# Editing a minibinder against KlcA

The target is the bacterial antirestriction protein KlcA.

Target sequence: MNDEVIVTARKLTDYEERLMFMPKFFGQYWHLVENHTYNWMRKLSPENKSQYLSNALDKIEAHYDGGEWDFYELSNGGYFMDPNSREHYRISVQGNYFDGLLSAEAAGMVATSFVLAQLANSNLPFSERCCAYYHQLFDYASGHQEYAQFRAAID

Starting binder sequence: SLKKKLIKRIQFYSDRKIVFLELYGGEDFDEEEREELFGLDDDFEYDENSDVYKIAVNYLKNTKNEKTKNLVKKYGEKIVIKYLMQRLV

Here is the predicted structure of the unmutated complex.
């Protein structure tokens, strides 16, 4: 029996569905999770060029500058969010020696992974769910065309 | 346009806060409890001269959405604006 399962992502476009998406995963804590996600993206994609490993990509305007985010439901029960103001974002993870340009989707997957890892190691009542969501997102990422960069960023 | 996209974002975050308060909001809250309900960050600062701020204030003043009007009436414009700015910038 072939038990290989391909994880797919569905981008939410319906306004009402988008309103209720994050509460579905986190209930009353969804504001906390979103705030952490925005803060991680600011840390990962700073405007200040000195926070990157090199100047090789400095000519490309690709830092996180706020903006609207999209939501993605994974077929395995997970999720991620991504910023949508740029097509690509420059991501810095100095501890993993990563400095690279990722699509908005891959950058969002990186930010979401860092948030879920952080919260999985917390004392919050939903920390075990964050661990499960982290692995569900990683399963999706393992089939993604930018997987090599994603894995290098979150190492 | 950028202004149209910004107005849609302001509407979206206002609607999400309304949904949250319908699901998890309580009865009467004091000022500190209200700030916690809105996830306000005491260290967050924003530019009141920015276009984002001016558009958000104008949206709240001119909205015809009764739930948004009631949100502002119940919790105060200051809290709602700070919440929106934390999501917009």
């Amino acid at each position: 029996m072939n038990d290989e399962v391909i994880v797919t992502a569905r981008k939410l476009t319906d306004y009402e569905e988008r309103l209720m998406f994050m509460p579905k995963f986190f209930g009353q804590y969804w504001h906390l999770v979103e705030n952490h996600t925005y803060n991680w993206m600011r840390k990962l994609s700073p405007e200040n060029k000195s926070q990157y490993l090199s100047n090789a990509l400095d000519k490309i305007e690709a830092h996180y500058d706020g903006g609207e985010w999209d939501f993605y439901e994974l077929s395995n029960g997970g999720y991620f969010m991504d910023p949508n103001s740029r097509e690509h974002y420059r991501i810095s993870v100095q501890g993993n020696y990563f400095d690279g340009l990722l699509s908005a989707e891959a950058a969002g997957m990186v930010a979401t992974s860092f948030v879920l890892a952080q919260l999985a190691n917390s004392n919050l009542p939903f920390s075990e769910r964050c661990c499960a969501y982290y692995h569900q997102l990683f399963d999706y990422a393992s089939g993604h065309q930018e997987y090599a960069q994603f894995r290098a960023a979150i190492d | 346009s950028l202004k149209k996209k910004l107005i849609k974002r302001i509407q979206f975050y206002s609607d999400r806060k309304i949904v949250f308060l319908e699901l998890y909001g309580g009865e009467d809250f004091d000022e500190e409890e209200r700030e916690e309900l809105f996830g306000l960050d005491d260290d967050f600062e924003y530019d009141e001269n920015s276009d984002v701020y001016k558009i958000a204030v104008n949206y709240l003043k001119n909205t015809k959405n009764e739930k948004t009007k009631n949100l502002v009436k119940k919790y105060g414009e200051k809290i709602v604006i700070k919440y929106l700015m934390q999501r917009l910038v």

All structures and binding effects described here are computed predictions, and none has been measured.

## Arg16Phe/Leu23Trp/Tyr24Ser

Can Arg16Phe/Leu23Trp/Tyr24Ser, in the binder's first helix, be regarded as beneficial for engaging the target?

No, it is predicted to be highly detrimental. In the parent sequence (the best design so far, here the starting one), Arg16 forms a salt bridge with target Glu34, Leu23 grazes target Met20, and Tyr24 rests against target Gly27 and Gln28. The candidate has no reliable binding pose, so blame cannot be divided among the lost charge, the added bulk and the missing tyrosine ring.

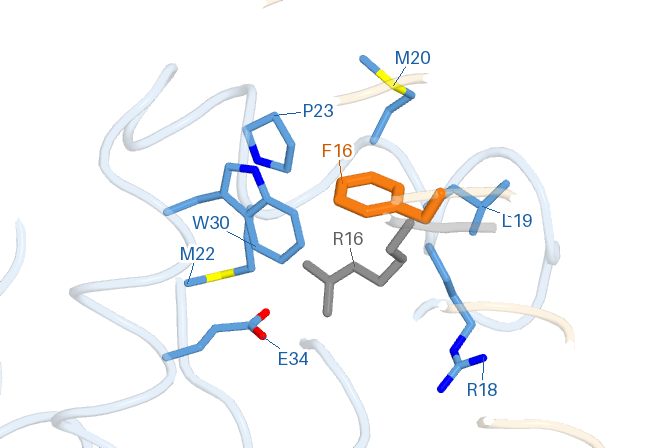
Arg16Phe, overlaid on the parent's pose, is shown with the old side chain gray, the new one orange, and target residues including Leu19, Trp30 and Glu34 blue. In every panel, a dashed line is a polar contact in that particular model; the text counts only contacts that most of the models share.

## Tyr83Phe/Leu88Val

Where does Tyr83Phe/Leu88Val, in the fifth helix, stand relative to the parent sequence?

It falls behind in predicted binding. Before and after, binder position 83 only brushes target His31, and position 88 target Gly67. These contacts do not explain the cost of removing a hydroxyl and shortening a side chain.

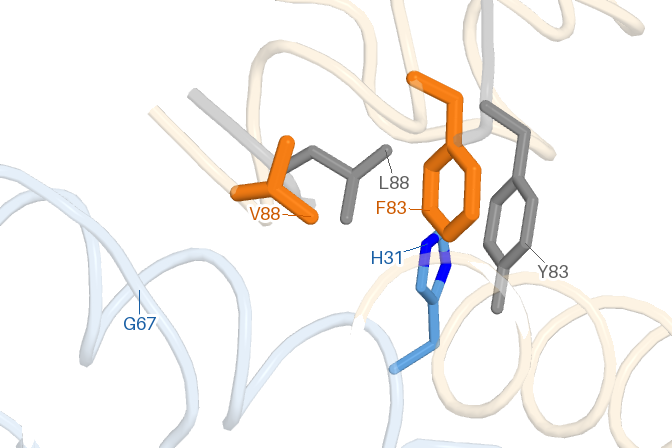
Tyr83Phe and Leu88Val are shown with target His31 and Gly67.

## Asp15Ser/Arg16Gln/Leu23Lys

Would the Asp15Ser/Arg16Gln/Leu23Lys candidate outcompete the parent sequence for the target?

No, it is expected to lose by a wide margin. Binder Asp15, in the first helix, hydrogen-bonds to target Tyr15 and lies against target Leu19. The edits remove its carboxylate and the neighboring arginine's charge while putting a charge near target Met20. No dependable pose emerges, and any of these changes could be responsible.

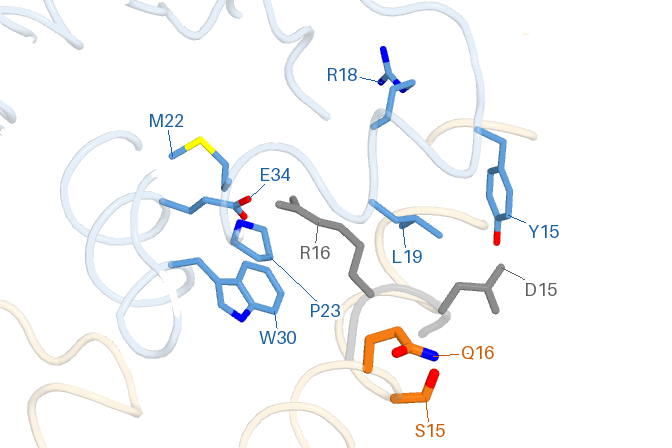
Asp15Ser and Arg16Gln are shown near target Tyr15, Leu19, Trp30 and Glu34.

## Asp15Pro

Would Asp15Pro strengthen the binder's grip on the target?

No, it greatly weakens the predicted grip, leaving the pose uncertain. Proline cannot reproduce aspartate's hydrogen bond to target Tyr15. It also lacks the backbone NH that a helix uses, so it may distort the binder as well.

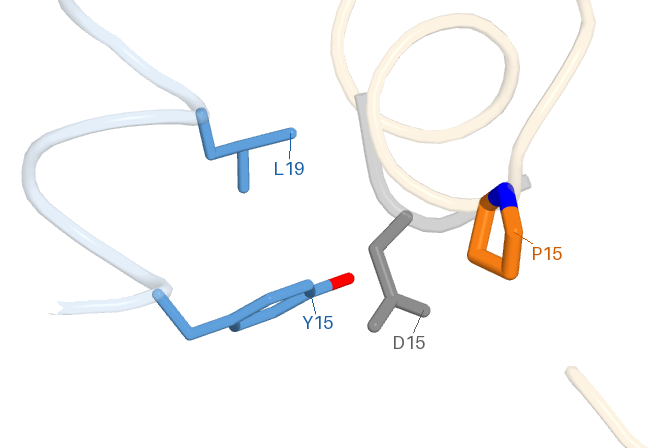
Asp15Pro is shown with target Tyr15 and Leu19.

## Arg9Asn

Is Arg9Asn, earlier in the first helix, beneficial for engaging the target?

No, in this parent it is predicted to be detrimental. Binder Arg9 lies against Gly67 and Glu68 in a target loop, whereas the asparagine candidate has no trustworthy pose. A long, positive side chain near a glutamate may help here, although that need not hold in another sequence.

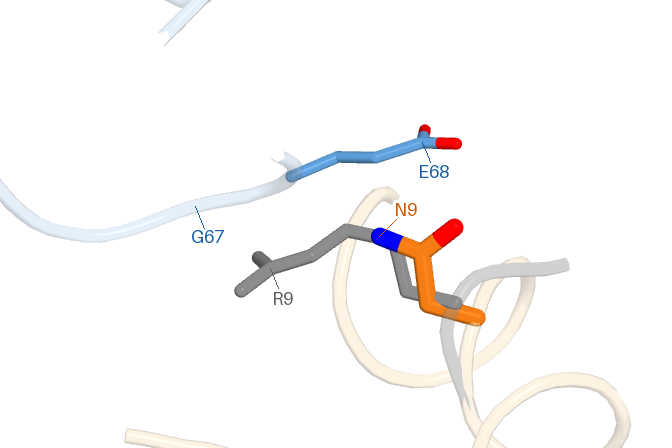
Arg9Asn is shown with target Gly67 and Glu68.

## Asp15Ala/Arg16Ser

How does Asp15Ala/Arg16Ser compare with the parent sequence in binding the target?

It is predicted to trail far behind. Alanine cannot hydrogen-bond to target Tyr15, serine cannot form the salt bridge with target Glu34, and the model finds no convincing pose. Every edit of binder Asp15 so far has fared badly, so this result cannot be pinned on Ser16.

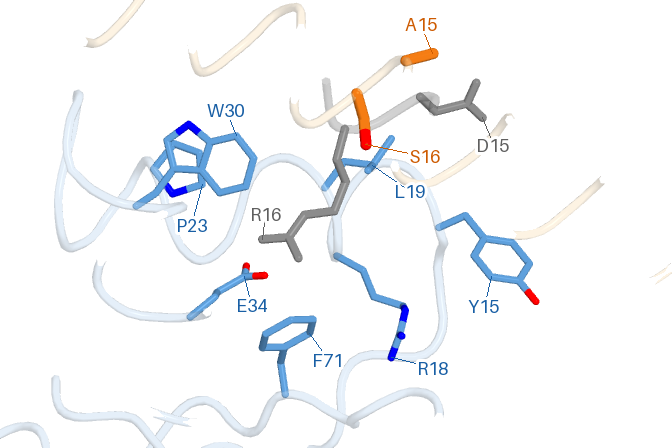
Asp15Ala and Arg16Ser are shown near target Tyr15, Leu19, Trp30 and Glu34.

## Lys17Leu

Would the Lys17Leu candidate outcompete the parent sequence?

Yes, it is expected to win by a wide margin, and it becomes the parent sequence. Lys17, in the first helix, hydrogen-bonds to target His31, which leucine merely brushes. Elsewhere, binder Leu23 gains packing on target Pro23, and binder Leu37 on target Gln28. Binder Arg16 trades packing on target Leu19 for a hydrogen bond to the backbone of target Arg18. Leucine, which favors helices and carries no charge, may help the binder seat itself better overall.

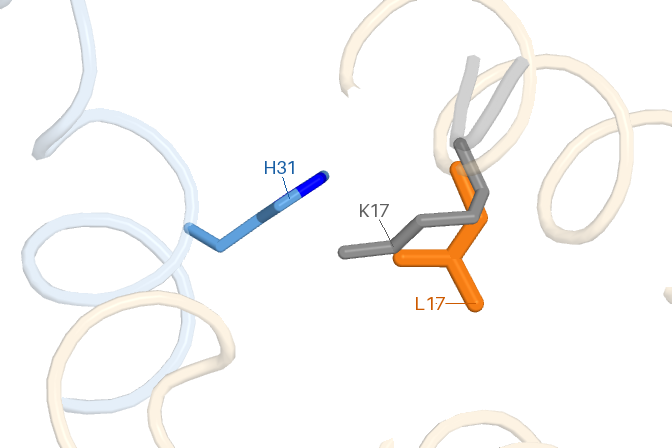
Lys17Leu is shown with target His31.

## Phe12Trp/Val19Ile

Would Phe12Trp/Val19Ile, both in the first helix, tighten the binder's grip?

Yes, predicted binding strengthens, and both edits are carried forward. Tryptophan keeps phenylalanine's contacts with target Tyr15, Arg18 and Leu19, and its larger ring also reaches target Glu68 and Phe71. Ile19 packs only on target Leu19, where valine also met Met20 and Trp30. Hydrogen bonds appear from binder Asp41 to target Asn35 and between the backbones of binder Arg87 and target Gly67, while binder Phe44 loses its packing on target Arg42. Neither edit can be credited alone.

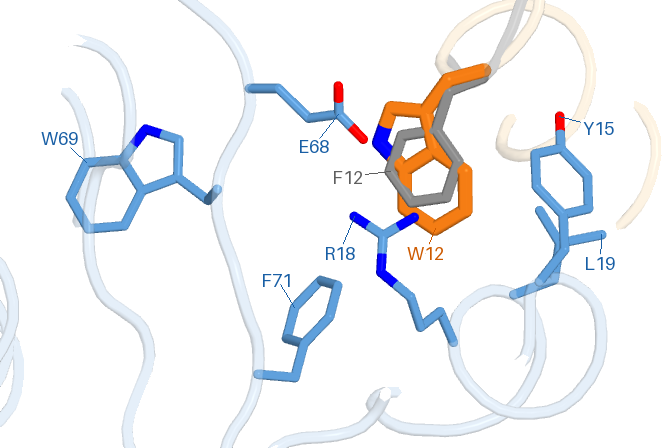
Phe12Trp is shown with target Tyr15, Arg18, Leu19, Glu68 and Phe71.

## Arg9Asn/Trp12Phe/Arg16Ser

Can Arg9Asn/Trp12Phe/Arg16Ser be regarded as beneficial for engaging the target?

Yes, it is predicted to be beneficial, and this candidate becomes the parent sequence. Binder position 9 shifts from target Gly67 to Glu68, and Phe12 returns to its smaller patch on target Tyr15, Arg18 and Leu19. Ser16 gives up the salt bridge to target Glu34 and only skims the surface. Binder Leu23 moves from target Met20 and Pro23 onto Trp30.

The contacts do not readily explain the gain. Still, the salt bridge is evidently dispensable, and Arg9Asn, harmful alone earlier, is accommodated in this setting.

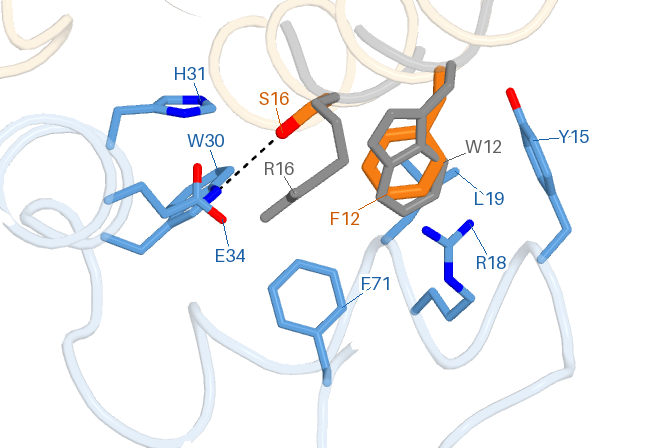
Trp12Phe and Arg16Ser are shown near target Tyr15, Arg18, Leu19, Trp30 and Glu34.

## Phe20Leu/Gly39His/Phe44Tyr

Where does Phe20Leu/Gly39His/Phe44Tyr stand against the parent sequence?

It is far behind in predicted binding, with no reliable pose. Binder Phe20, in the first helix, lies against target Gln28, Trp30 and His31. In a binder loop, Gly39 makes a backbone hydrogen bond to target Asn35, and Phe44 grazes target Arg42. Losing the aromatic ring at 20 or crowding position 39 could each be costly, but the effects are not separated.

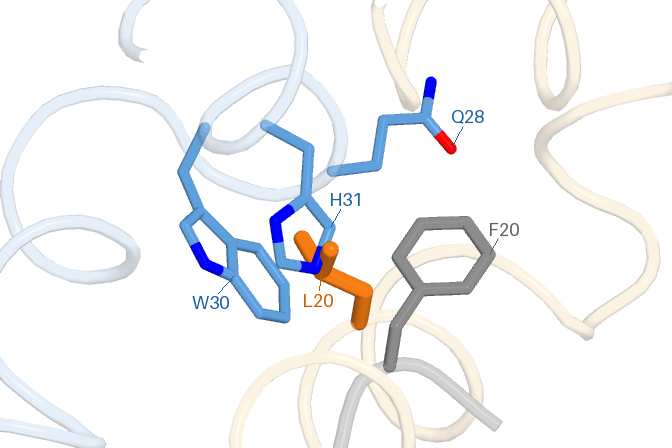
Phe20Leu, overlaid on the parent's pose, is shown with target Gln28, Trp30 and His31.

## Tyr24Gln/Phe44Trp

Would Tyr24Gln/Phe44Trp outcompete the parent sequence?

No, it is expected to lose heavily. Binder Tyr24 covers target Gly27, Gln28 and Trp30 and hydrogen-bonds to the Gln28 backbone, while glutamine holds no lasting contact. Trp44 does pack on target Arg42, but binder Phe20 loses target Gln28, and binder Asp41 loses its hydrogen bonds to target Asn35 and Asn39. The new packing apparently cannot offset these losses.

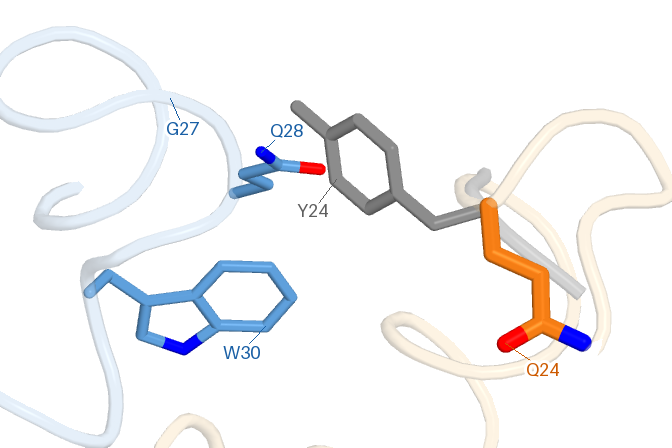
Tyr24Gln is shown with target Gly27, Gln28 and Trp30.

## Leu88Tyr

Would Leu88Tyr strengthen the binder's hold on the target?

No, the predicted hold is much weaker, and the pose becomes uncertain. Leu88, in the fifth helix, lightly touches the target loop of Asp65, Gly66 and Gly67. A large, rigid ring may fit poorly there or disturb the binder's own packing, though such faint contacts leave the cause open.

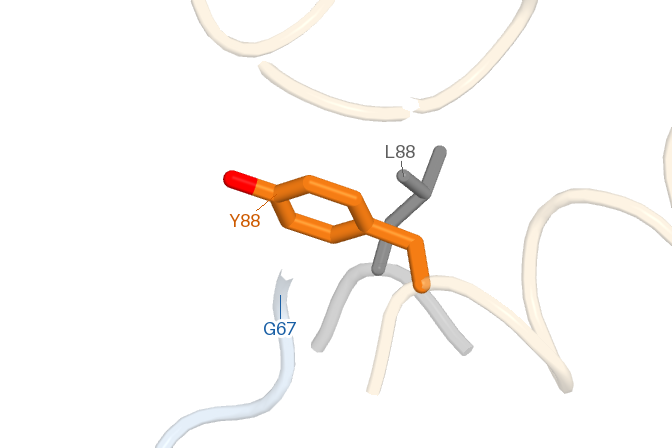
Leu88Tyr, overlaid on the parent's pose, is shown with target Gly67.

## Asp15Ile

Is Asp15Ile beneficial for engaging the target?

No, it is predicted to be highly detrimental. Isoleucine keeps neither the hydrogen bond to target Tyr15 nor the packing on target Leu19. Binder Ser16 gains packing on target Trp30, but binder Leu23 loses it, and binder Tyr13 and Tyr24 lose hydrogen bonds to the target backbone. Together with the serine, proline and alanine candidates, this suggests that the aspartate helps position the whole helix.

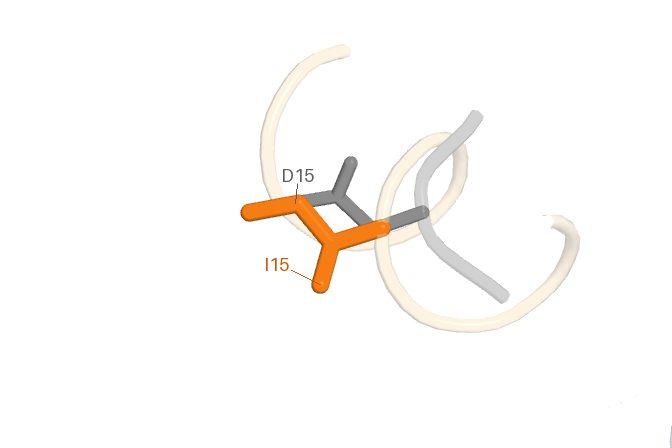
Asp15Ile is shown with the old binder overlaid on the new pose and no target residue near enough to draw.

## Phe12Tyr/Tyr24His/Phe44Glu

How does Phe12Tyr/Tyr24His/Phe44Glu compare with the parent sequence?

It comes out behind in predicted binding. Tyr12 keeps phenylalanine's packing and adds a hydrogen bond to the backbone of target Arg18. However, the smaller His24 retains only packing on target Gln28, Glu44 makes no persistent contact, and binder Asp41 loses its bonds to target Asn35 and Asn39. These losses may mask any benefit from the added hydroxyl.

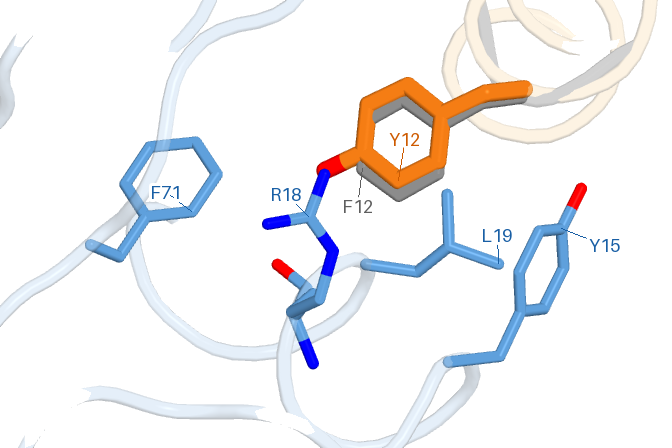
Phe12Tyr is shown with target Tyr15, Arg18, Leu19 and Phe71.

## Phe38Trp

Would the Phe38Trp candidate outcompete the parent sequence?

Plausibly not; they look evenly matched in predicted binding, and the parent sequence stays. Either ring at this second-helix position only grazes target His31, although binder Leu23 regains packing on target Met20. The extra bulk seems tolerated but finds little target surface to cover.

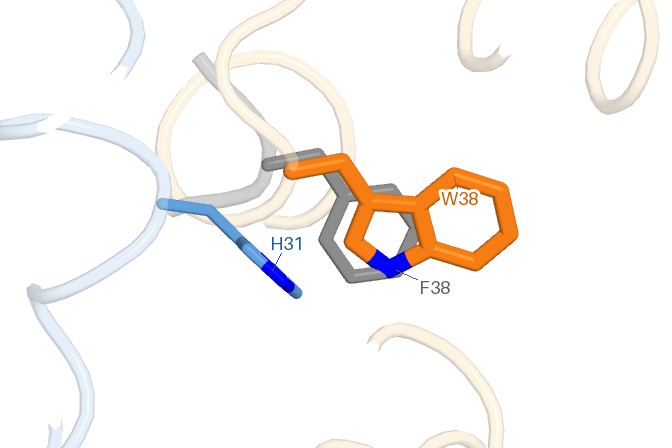
Phe38Trp is shown with target His31.

## Gly39Ala

Would Gly39Ala strengthen the binder's grip?

No, it weakens the predicted grip. Alanine packs on target His31 and Asn35, but the backbone hydrogen bond to Asn35 disappears, and binder Leu37 loses its packing on target Gln28. Glycine may allow a loop shape or a close approach that even a methyl group hinders, which would also fit the earlier histidine candidate.

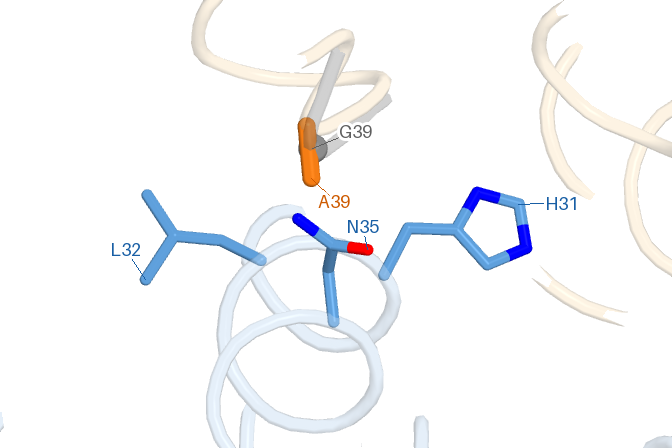
Gly39Ala is shown with target His31, Leu32 and Asn35.

## Phe12Ile/Tyr24Arg

Can Phe12Ile/Tyr24Arg be regarded as beneficial for engaging the target?

No, it is predicted to be detrimental. Ile12 keeps target Tyr15 but loses Arg18 and Leu19. Arg24 hydrogen-bonds to target Gln28 without reproducing tyrosine's packing. Binder Asn9, Ile19 and Asp41 also lose contacts with target Glu68, Met20 and Asn35, respectively. Flat rings probably cover these patches better, although the two edits cannot be judged separately.

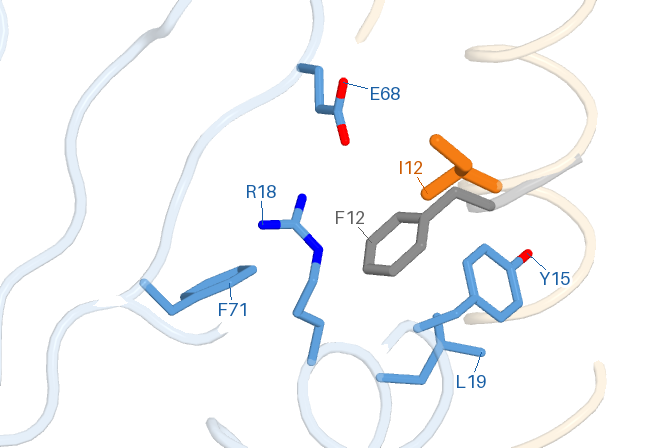
Phe12Ile is shown with target Tyr15, Arg18, Leu19, Glu68 and Phe71.

## Tyr83His

Where does Tyr83His stand relative to the parent sequence?

It is far behind in predicted binding, with no dependable pose. In this parent, binder Tyr83 both packs on and hydrogen-bonds to target His31. Histidine is shorter and may not reach as far. Phenylalanine at this position was also part of a losing candidate, consistent with a role for the full tyrosine side chain.

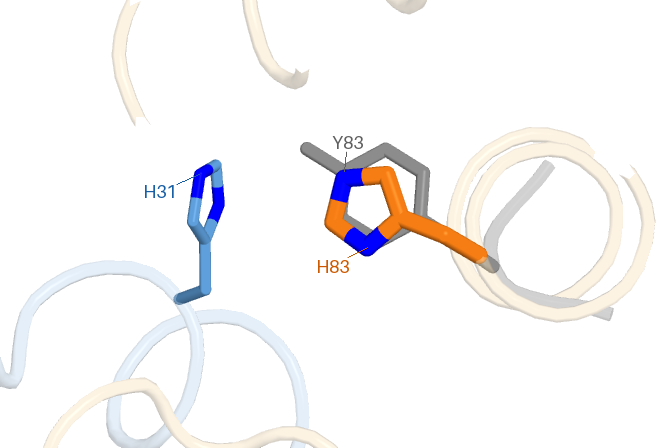
Tyr83His, overlaid on the parent's pose, is shown with target His31.

## What KlcA wants from a binder

The best design overall carries Arg9Asn/Arg16Ser/Lys17Leu/Val19Ile. It is predicted to bind far better than the starting design, with a confidently modelled interface.

Final binder sequence: SLKKKLIKNIQFYSDSLIIFLELYGGEDFDEEEREELFGLDDDFEYDENSDVYKIAVNYLKNTKNEKTKNLVKKYGEKIVIKYLMQRLV

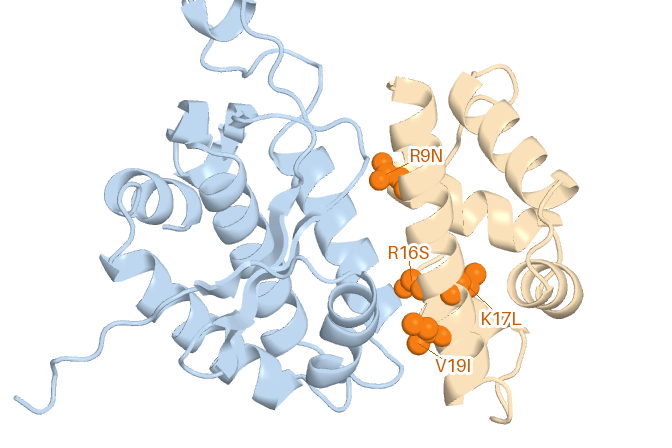
The final complex is shown with the target pale blue, the binder pale orange, and side chains that differ from the start as orange spheres.

The predictions favor a first helix that lays aromatic and aliphatic side chains along the target. Binder Phe12 covers target Tyr15, Arg18 and Leu19, and tryptophan also fits there. Binder Ile19, Phe20, Leu23 and Tyr24 gather around target Trp30, with Tyr24 also bonding to the backbone of target Gln28. Support for the rings at 20 and 24 comes only from combined edits. Leucine rather than lysine at 17 is the clearest single gain, while positions 9 and 16 can do without arginine in the final setting.

The favored polar anchors are binder Asp15 for target Tyr15, binder Tyr83 for target His31, and the loop bearing Gly39 and Asp41 for target Asn35 and Asn39. Binder Tyr13 and Arg87 add hydrogen bonds to the backbone of target Gly67, and binder Gln86 and Val89 to target Arg42.

The predictions discourage replacing Asp15, shortening Tyr83, adding a side chain at Gly39 or putting tyrosine at 88. They also warn against gaining one local contact at the expense of the packing and hydrogen bonds around it.